The target was a DUF6445 family protein from Xanthomonadaceae.

Target sequence: MQPLQSHGKFRLTLANDVGRARVHTDHSHWSGILYLSAPEHCQGGTEFFRHRRTNTDRLALNPAELAALGYADGAAMHRDIIERDSNDESAWEPTMTIPMRFNRLVLLRPWFWHTAGPAFGDCAENGRLVYLMFFEQAG

Starting minibinder sequence: LTIPIDNSTIVVDIPPDEVVDFINELKKVGDDDIPEFLARTKFKVWVINPDKDDPIEVELDDDDDDN

The two are predicted to dock like this:
Amino acid sequence: MQPLQSHGKFRLTLANDVGRARVHTDHSHWSGILYLSAPEHCQGGTEFFRHRRTNTDRLALNPAELAALGYADGAAMHRDIIERDSNDESAWEPTMTIPMRFNRLVLLRPWFWHTAGPAFGDCAENGRLVYLMFFEQAG
Amino acid sequence: LTIPIDNSTIVVDIPPDEVVDFINELKKVGDDDIPEFLARTKFKVWVINPDKDDPIEVELDDDDDDN
Repeated sequence: MQPLQSHGKFRLTLANDVGRARVHTDHSHWSGILYLSAPEHCQGGTEFFRHRRTNTDRLALNPAELAALGYADGAAMHRDIIERDSNDESAWEPTMTIPMRFNRLVLLRPWFWHTAGPAFGDCAENGRLVYLMFFEQAG
Repeated sequence: LTIPIDNSTIVVDIPPDEVVDFINELKKVGDDDIPEFLARTKFKVWVINPDKDDPIEVELDDDDDDN
């Protein structure tokens, strides 16, 4: 049986990249973020939220939870919450931030409402540099 | 110490000279085995539950699983 592991991907984002990180979920079973920005430049981090209108911390994973919230399926819930509210800052209450730190690995469950946090810097030396990993369920 | 981590975030601070080897080993681990793999590491580890007001933070690097 071959494990379902994604290739890692380096990502650099800079302060002049347009827009704020949007609240989202990922489709993986674990999402991994290795922070690689130099220690003197580290700032921000991974942010988690409560969705105010629905009082939820995450995308529901099973039919009973979805039905209790009034959704037919996960796609309906994702559409009602993320597609409608991901860019509306007032829709989200911050609940936790994991601060960026050089060589810190964050492994999160991607169904929690989260953002990458703010980008910074103007080049590879001083920008937001991460190594992203996505872990899928083994088949 | 045993903590249910099905809905937890895991944070690991990795020494710079061990990061490449650790990440390469982690990428070989099956999805269901990641929590146990991390419980055996010697590094500083936190386990945090985002849907709680008071996240549970534990250091797992002193647990001596049979290697």

Every binding outcome here was computed from structures that were themselves predicted, and nothing was measured.

Carrying S8->L + I23->F, the binder was predicted to bind worse than the template, the best design so far and at this point the starting sequence. In the binder's first helix, I23 had rested against target L34, L105, Y131 and M133. Phenylalanine kept only L105 and M133, and the pose shifted, suggesting that the rigid ring fitted this hydrophobic patch poorly. Binder loop position 8 only grazed the target with either side chain.

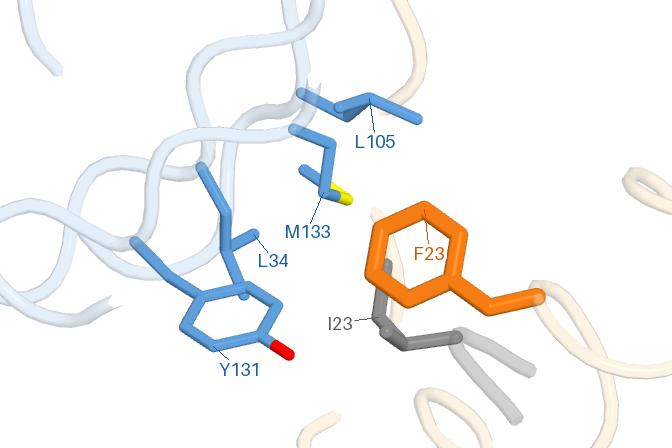
I23->F, with the old side chain in gray, the new one in orange, and target L34, L105, Y131 and M133 in blue. In every panel, a dashed line is a polar contact in that particular model; the text goes by what most predictions agree on, which may be fewer bonds.

Carrying P16->K + K27->Q, the binder was unchanged in predicted binding relative to the template. Glutamine, in the first helix, preserved the lysine's hydrogen bond to target Y131 and its contact with M133, so a positive charge seemed dispensable there. Binder loop position 16 stayed at the margin of the interface.

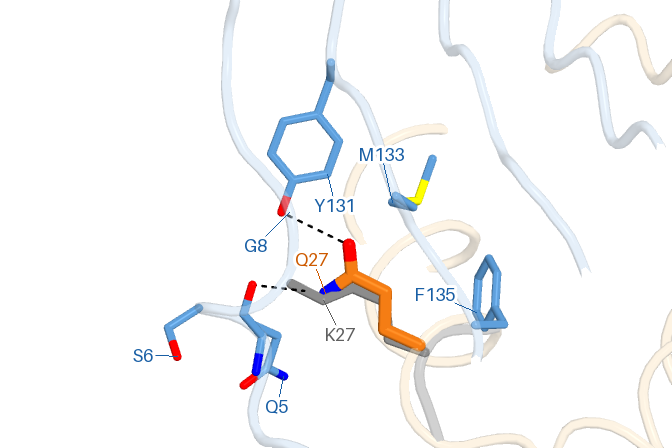
K27->Q beside target Y131, M133 and F135.

With V11->K + L26->F in place, the binder was predicted to underperform the template. Lysine in the first strand kept valine's contacts with target I98 and R104 but brought a like charge near that arginine. Phenylalanine in the first helix reached beyond target F135 to L105, L107 and M133, while binder K27 lost its hydrogen bond. Repulsion, crowding or both could have been responsible.

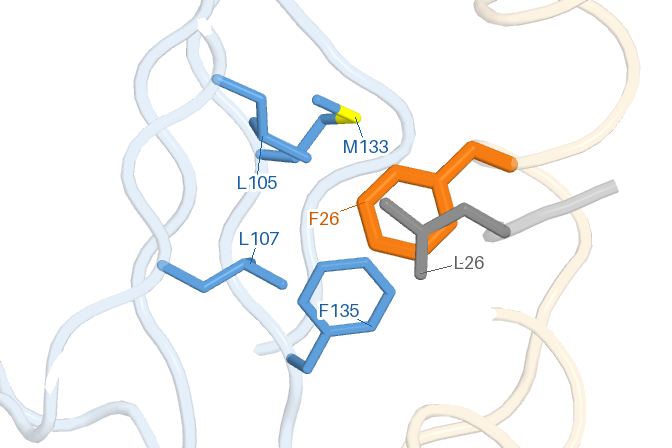
L26->F among target L105, L107, M133 and F135.

Carrying T9->G + K27->D, the binder was expected to bind less well than the template. Glycine gave up the first strand's threonine contacts with target I98 and L108, and may have loosened that strand. The short aspartate bonded to target H7 instead of Y131 and no longer lay against M133.

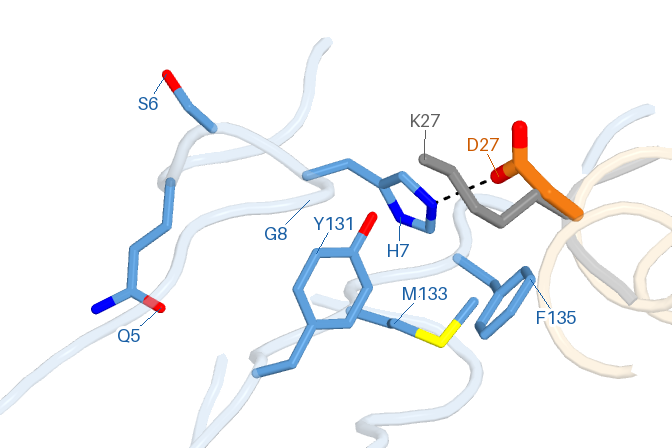
K27->D near target H7, Y131 and M133.

Carrying D31->S + I34->L, the binder improved on the template in predicted binding. Both changes lay in the second helix. Serine kept the hydrogen bonds to target H29 and W30 and settled against F135 instead of E136 and Q137, while leucine retained the contacts with target W30 and F135. Binder D32 gained a hydrogen bond to target Q137. Removing an acid near target E136 may have helped, though neither change was tested alone. This candidate became the template.

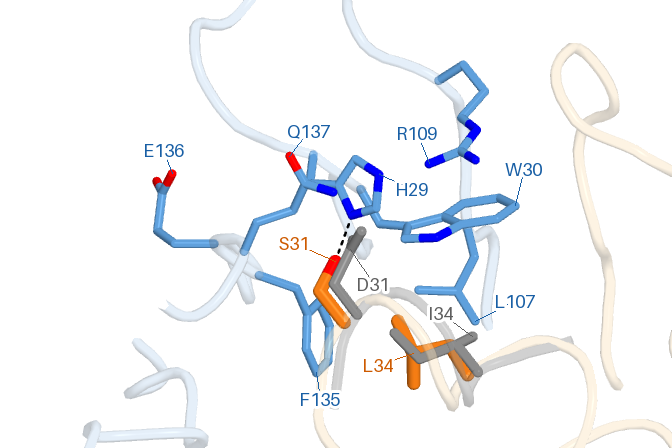
D31->S + I34->L with target H29, W30, F135, E136 and Q137.

With K28->S + L34->F in place, the binder was predicted to match the new template. The ring added target L107 to leucine's contacts with W30 and F135, but the binder's first helix lost some contacts as it gained others, perhaps an even trade. Binder position 28 made no lasting contact in either form.

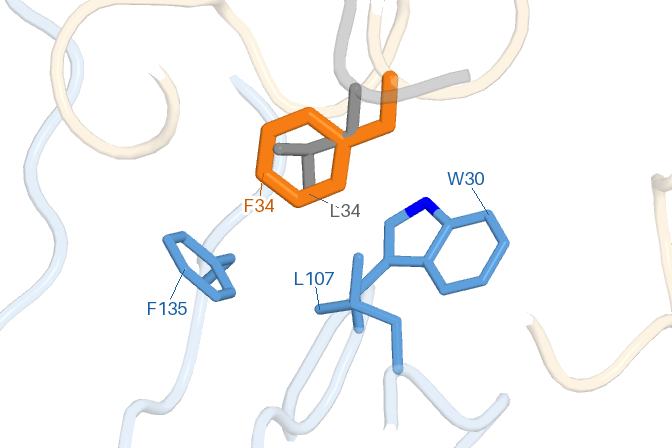
Binder L34->F against target W30, L107 and F135.

Carrying N7->D + S8->A, the binder was predicted to bind much like the template. Binder loop residue 7 stayed against target F112 and exchanged a hydrogen bond to W111 for a salt bridge with R58. Binder D51 lost its own bridge to that arginine, so the ion pair seemed merely to have moved. Alanine at position 8 remained peripheral.

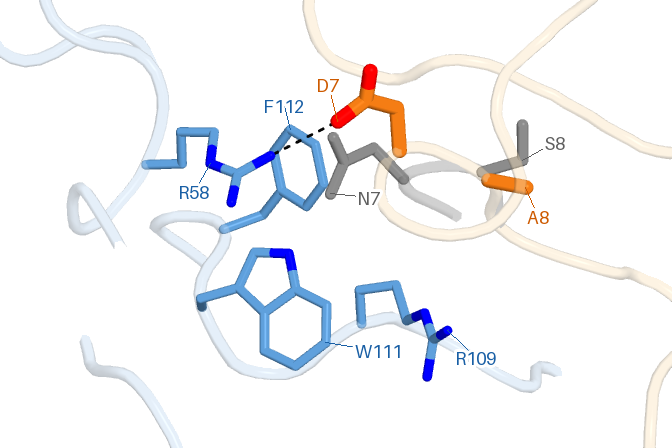
N7->D + S8->A near target R58, R109, W111 and F112.

Carrying I14->H + D51->E, the binder was severely impaired in predicted binding relative to the template. Binder I14, in the first strand, had formed a backbone hydrogen bond with target N103, and loop residue D51 had paired with target R58. The candidate could not be placed reliably on the target, leaving no new contacts to explain the loss.

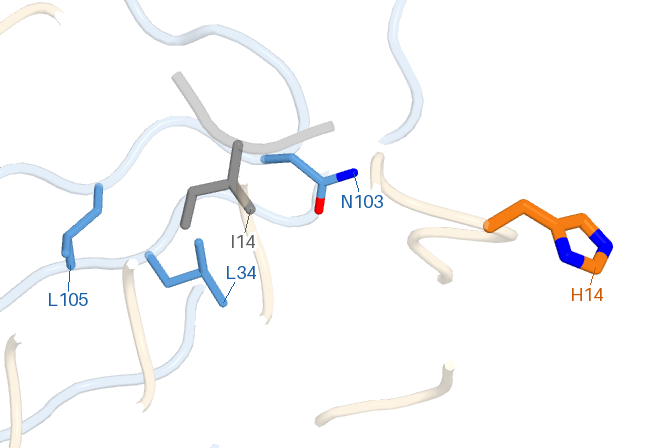
I14->H, laid onto the template's pose, with target L34, N103 and L105.

With P16->L + D51->Q in place, the binder matched the template in computed binding. Leucine reached target F102. Glutamine lay against target D57 and F112, shedding both the aspartate's repulsion from D57 and its salt bridge with R58, effects that may have cancelled.

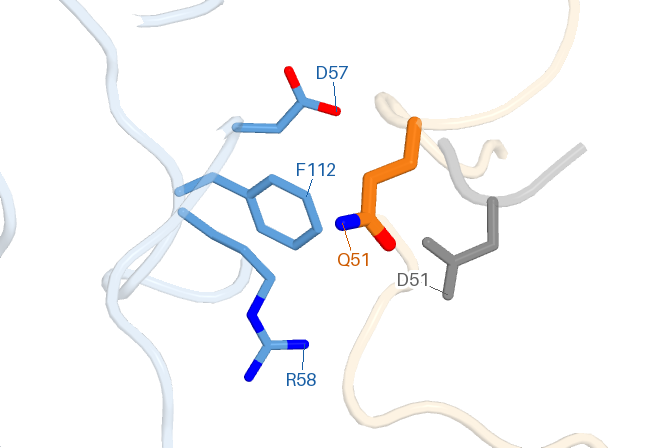
D51->Q beside target D57, R58 and F112.

Carrying I14->Y + V29->F, the binder was predicted to bind far worse than the template. No dependable pose emerged. Binder loop residue V29 had only brushed target F135, whereas I14 belonged to the strand paired with the target. Suspicion fell on the tyrosine, although either added ring could have been disruptive.

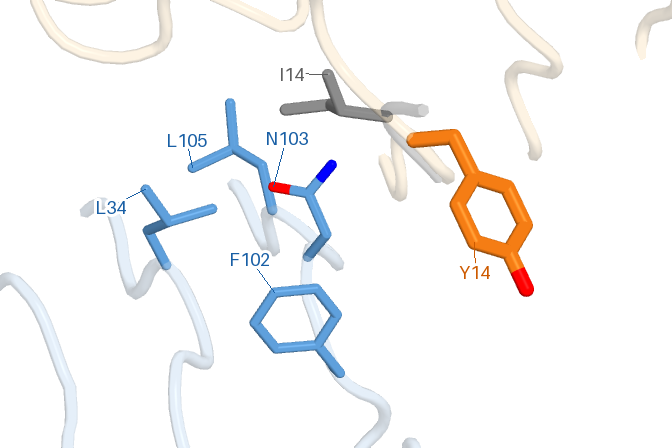
I14->Y with target L34, F102, N103 and L105.

Carrying S8->A + D32->F, the binder was impaired in modelled binding compared with the template. In the second helix, phenylalanine abandoned the hydrogen bond to target Q137 for contacts with W30, L107 and F135. As S8->A had been tolerated earlier, the ring was the likelier cause, perhaps because it competed for a surface the binder already covered.

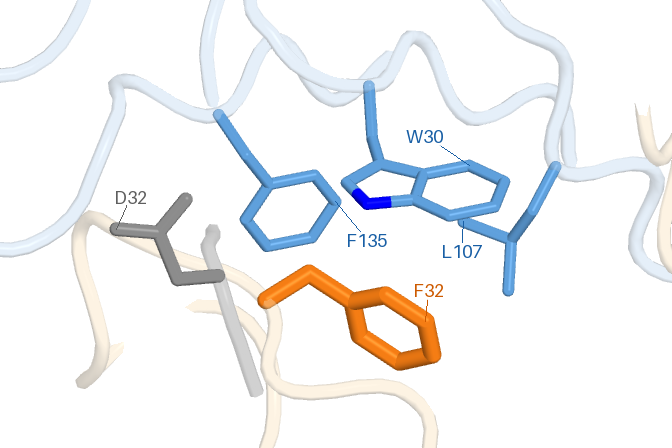
D32->F with target W30, L107 and F135, the old binder laid onto the new pose.

With V19->P + K27->E in place, the binder was expected to underperform the template. Proline in the first helix kept valine's contact with target N103 but lost target L34. Glutamate preserved lysine's contacts with target Y131 and M133, hydrogen bond included. The lost hydrophobic contact offered one explanation, but the charge reversal could not be excluded.

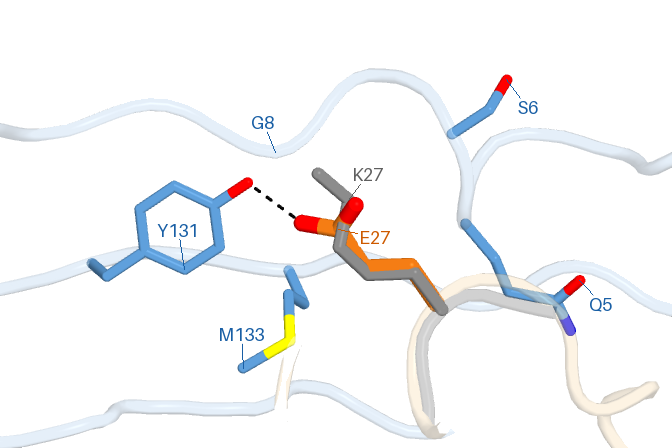
K27->E near target Q5, S6, Y131 and M133.

Carrying N7->A + S31->A, the binder was predicted to bind about as well as the template. Binder residue 7 let go of target W111 and F112, while binder S8 took up F112 and a backbone bond to target R109, possibly compensating. Binder A31 lost the hydrogen bond to target H29 but kept its packing and its backbone bond to W30, suggesting that the hydroxyl was not essential.

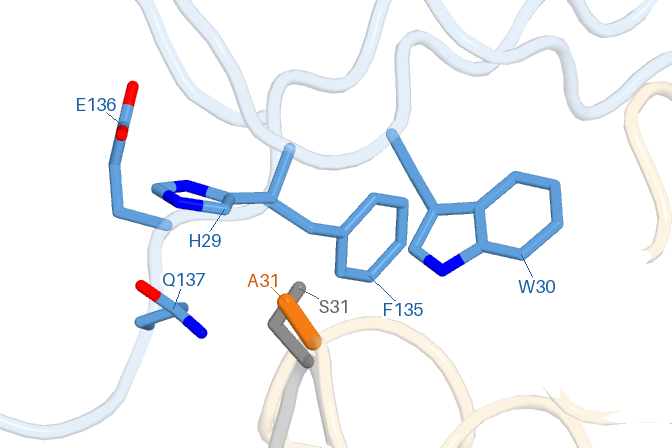
S31->A among target H29, W30, F135 and E136.

Carrying D13->E + G30->I, the binder was weaker than the template in predicted binding. Glutamate in the first strand kept the salt bridge with target R104 and also packed against it. Isoleucine reached target A138 from a previously unengaged loop position, but nearby binder K27 and S31 lost their bonds to target Y131 and W30, respectively. Replacing the flexible glycine may have strained the turn between the helices.

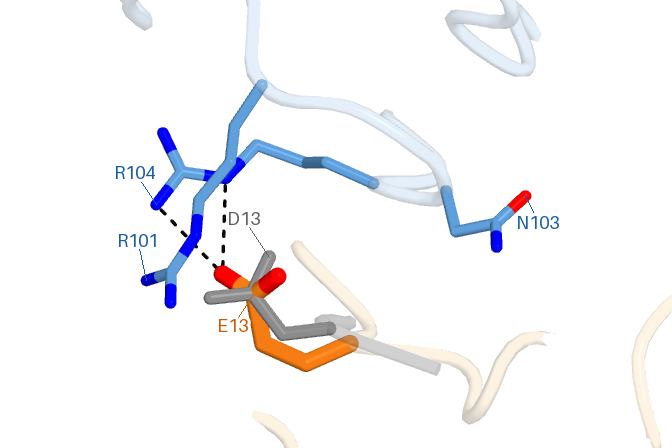
D13->E beside target R101, N103 and R104.

With I14->K + P50->K in place, the binder was predicted to fall far short of the template. Binder loop residue P50 had rested on target F112, and I14 had bonded to the backbone of target N103. Both changes put a charge where a nonpolar residue had been, but without a trustworthy pose their effects could not be traced.

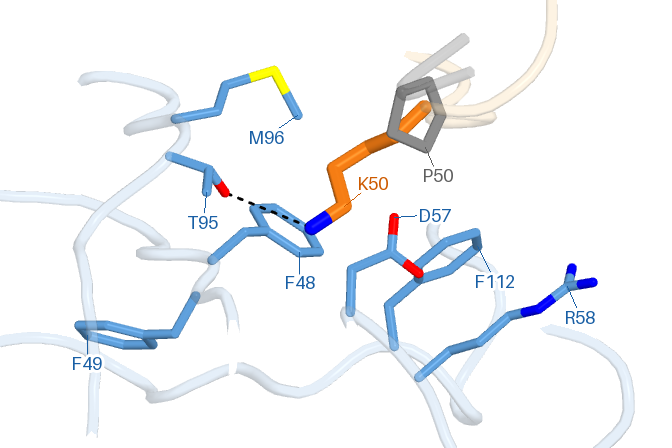
P50->K with target F48, R58, M96 and F112.

Carrying N7->S + I14->R, the binder was expected to bind far worse than the template, and again had no reliable pose. Binder N7, which touched target W111 and F112, had been replaced before without evident cost. By contrast, every candidate lacking I14 had fared very badly, which implicated that side chain even though its main link to the target ran through the backbone.

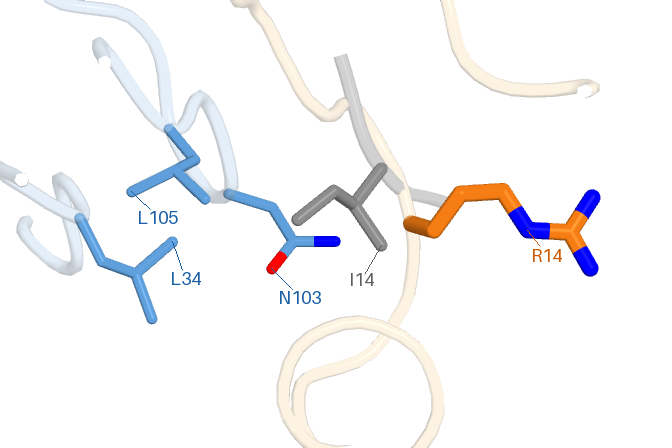
I14->R near target L34, N103 and L105.

Carrying V12->L + K28->E, the binder was essentially unchanged from the template in computed binding. Leucine in the first strand reproduced valine's backbone bond and side-chain contact with target L105. Binder position 28 remained unengaged, consistent with its tolerance of a reversed charge.

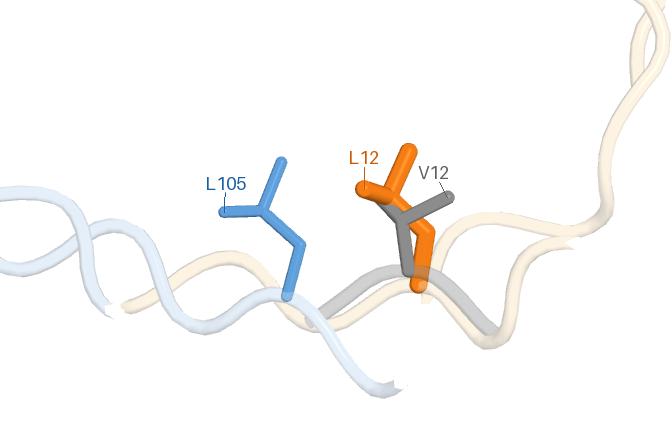
V12->L against target L105.

With D13->E + D51->S in place, the binder was predicted to outperform the template, and both changes were kept. Glutamate again added packing to the salt bridge with target R104. Serine gave up the bridge to target R58 but lay against D57 and F112 without charge repulsion. D13->E had also appeared in a weaker candidate, and glutamine at position 51 had made similar contacts without a net gain, so neither change could take sole credit.

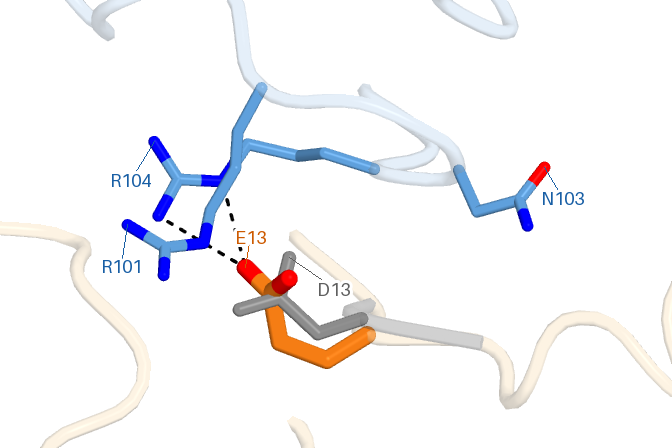
D13->E with target R101, N103 and R104.

That candidate was the best overall. It carried D13->E + D31->S + I34->L + D51->S and was predicted to bind far better than the starting design, with a confidently modelled interface.

Final sequence: LTIPIDNSTIVVEIPPDEVVDFINELKKVGSDDLPEFLARTKFKVWVINPSKDDPIEVELDDDDDDN

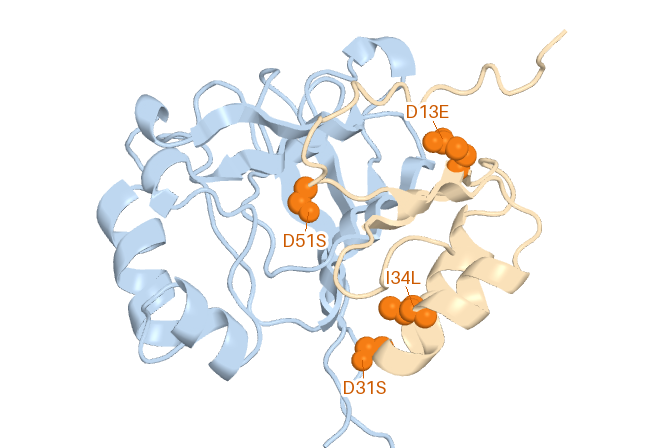
The whole final complex, with the target in pale blue, the binder in pale orange and the side chains that differ from the start as orange spheres.

The predictions favored a binder whose first strand paired, through the backbones of I10, V12 and I14, with target L107, L105 and N103. Along that strand they favored isoleucine at 14, valine or leucine at 12, and an acid at 13 facing target R104. In the binder's helices, aliphatic residues at 19, 23 and 26 covered target L34, Y131, M133 and F135, while leucine or phenylalanine at 34 met target W30. Lysine or glutamine at binder position 27 reached target Y131, a small neutral residue suited 31 beside target H29, and serine suited 51 beside target D57.

Because changes came in pairs, the liabilities were inferences. Chief among them was replacing binder I14 with an aromatic or charged residue. The predictions also disfavored binders with rings at 23, 26 or 32, lysine at 11, glycine at 9, proline at 19, an acid at 27, or a bulky residue in place of G30.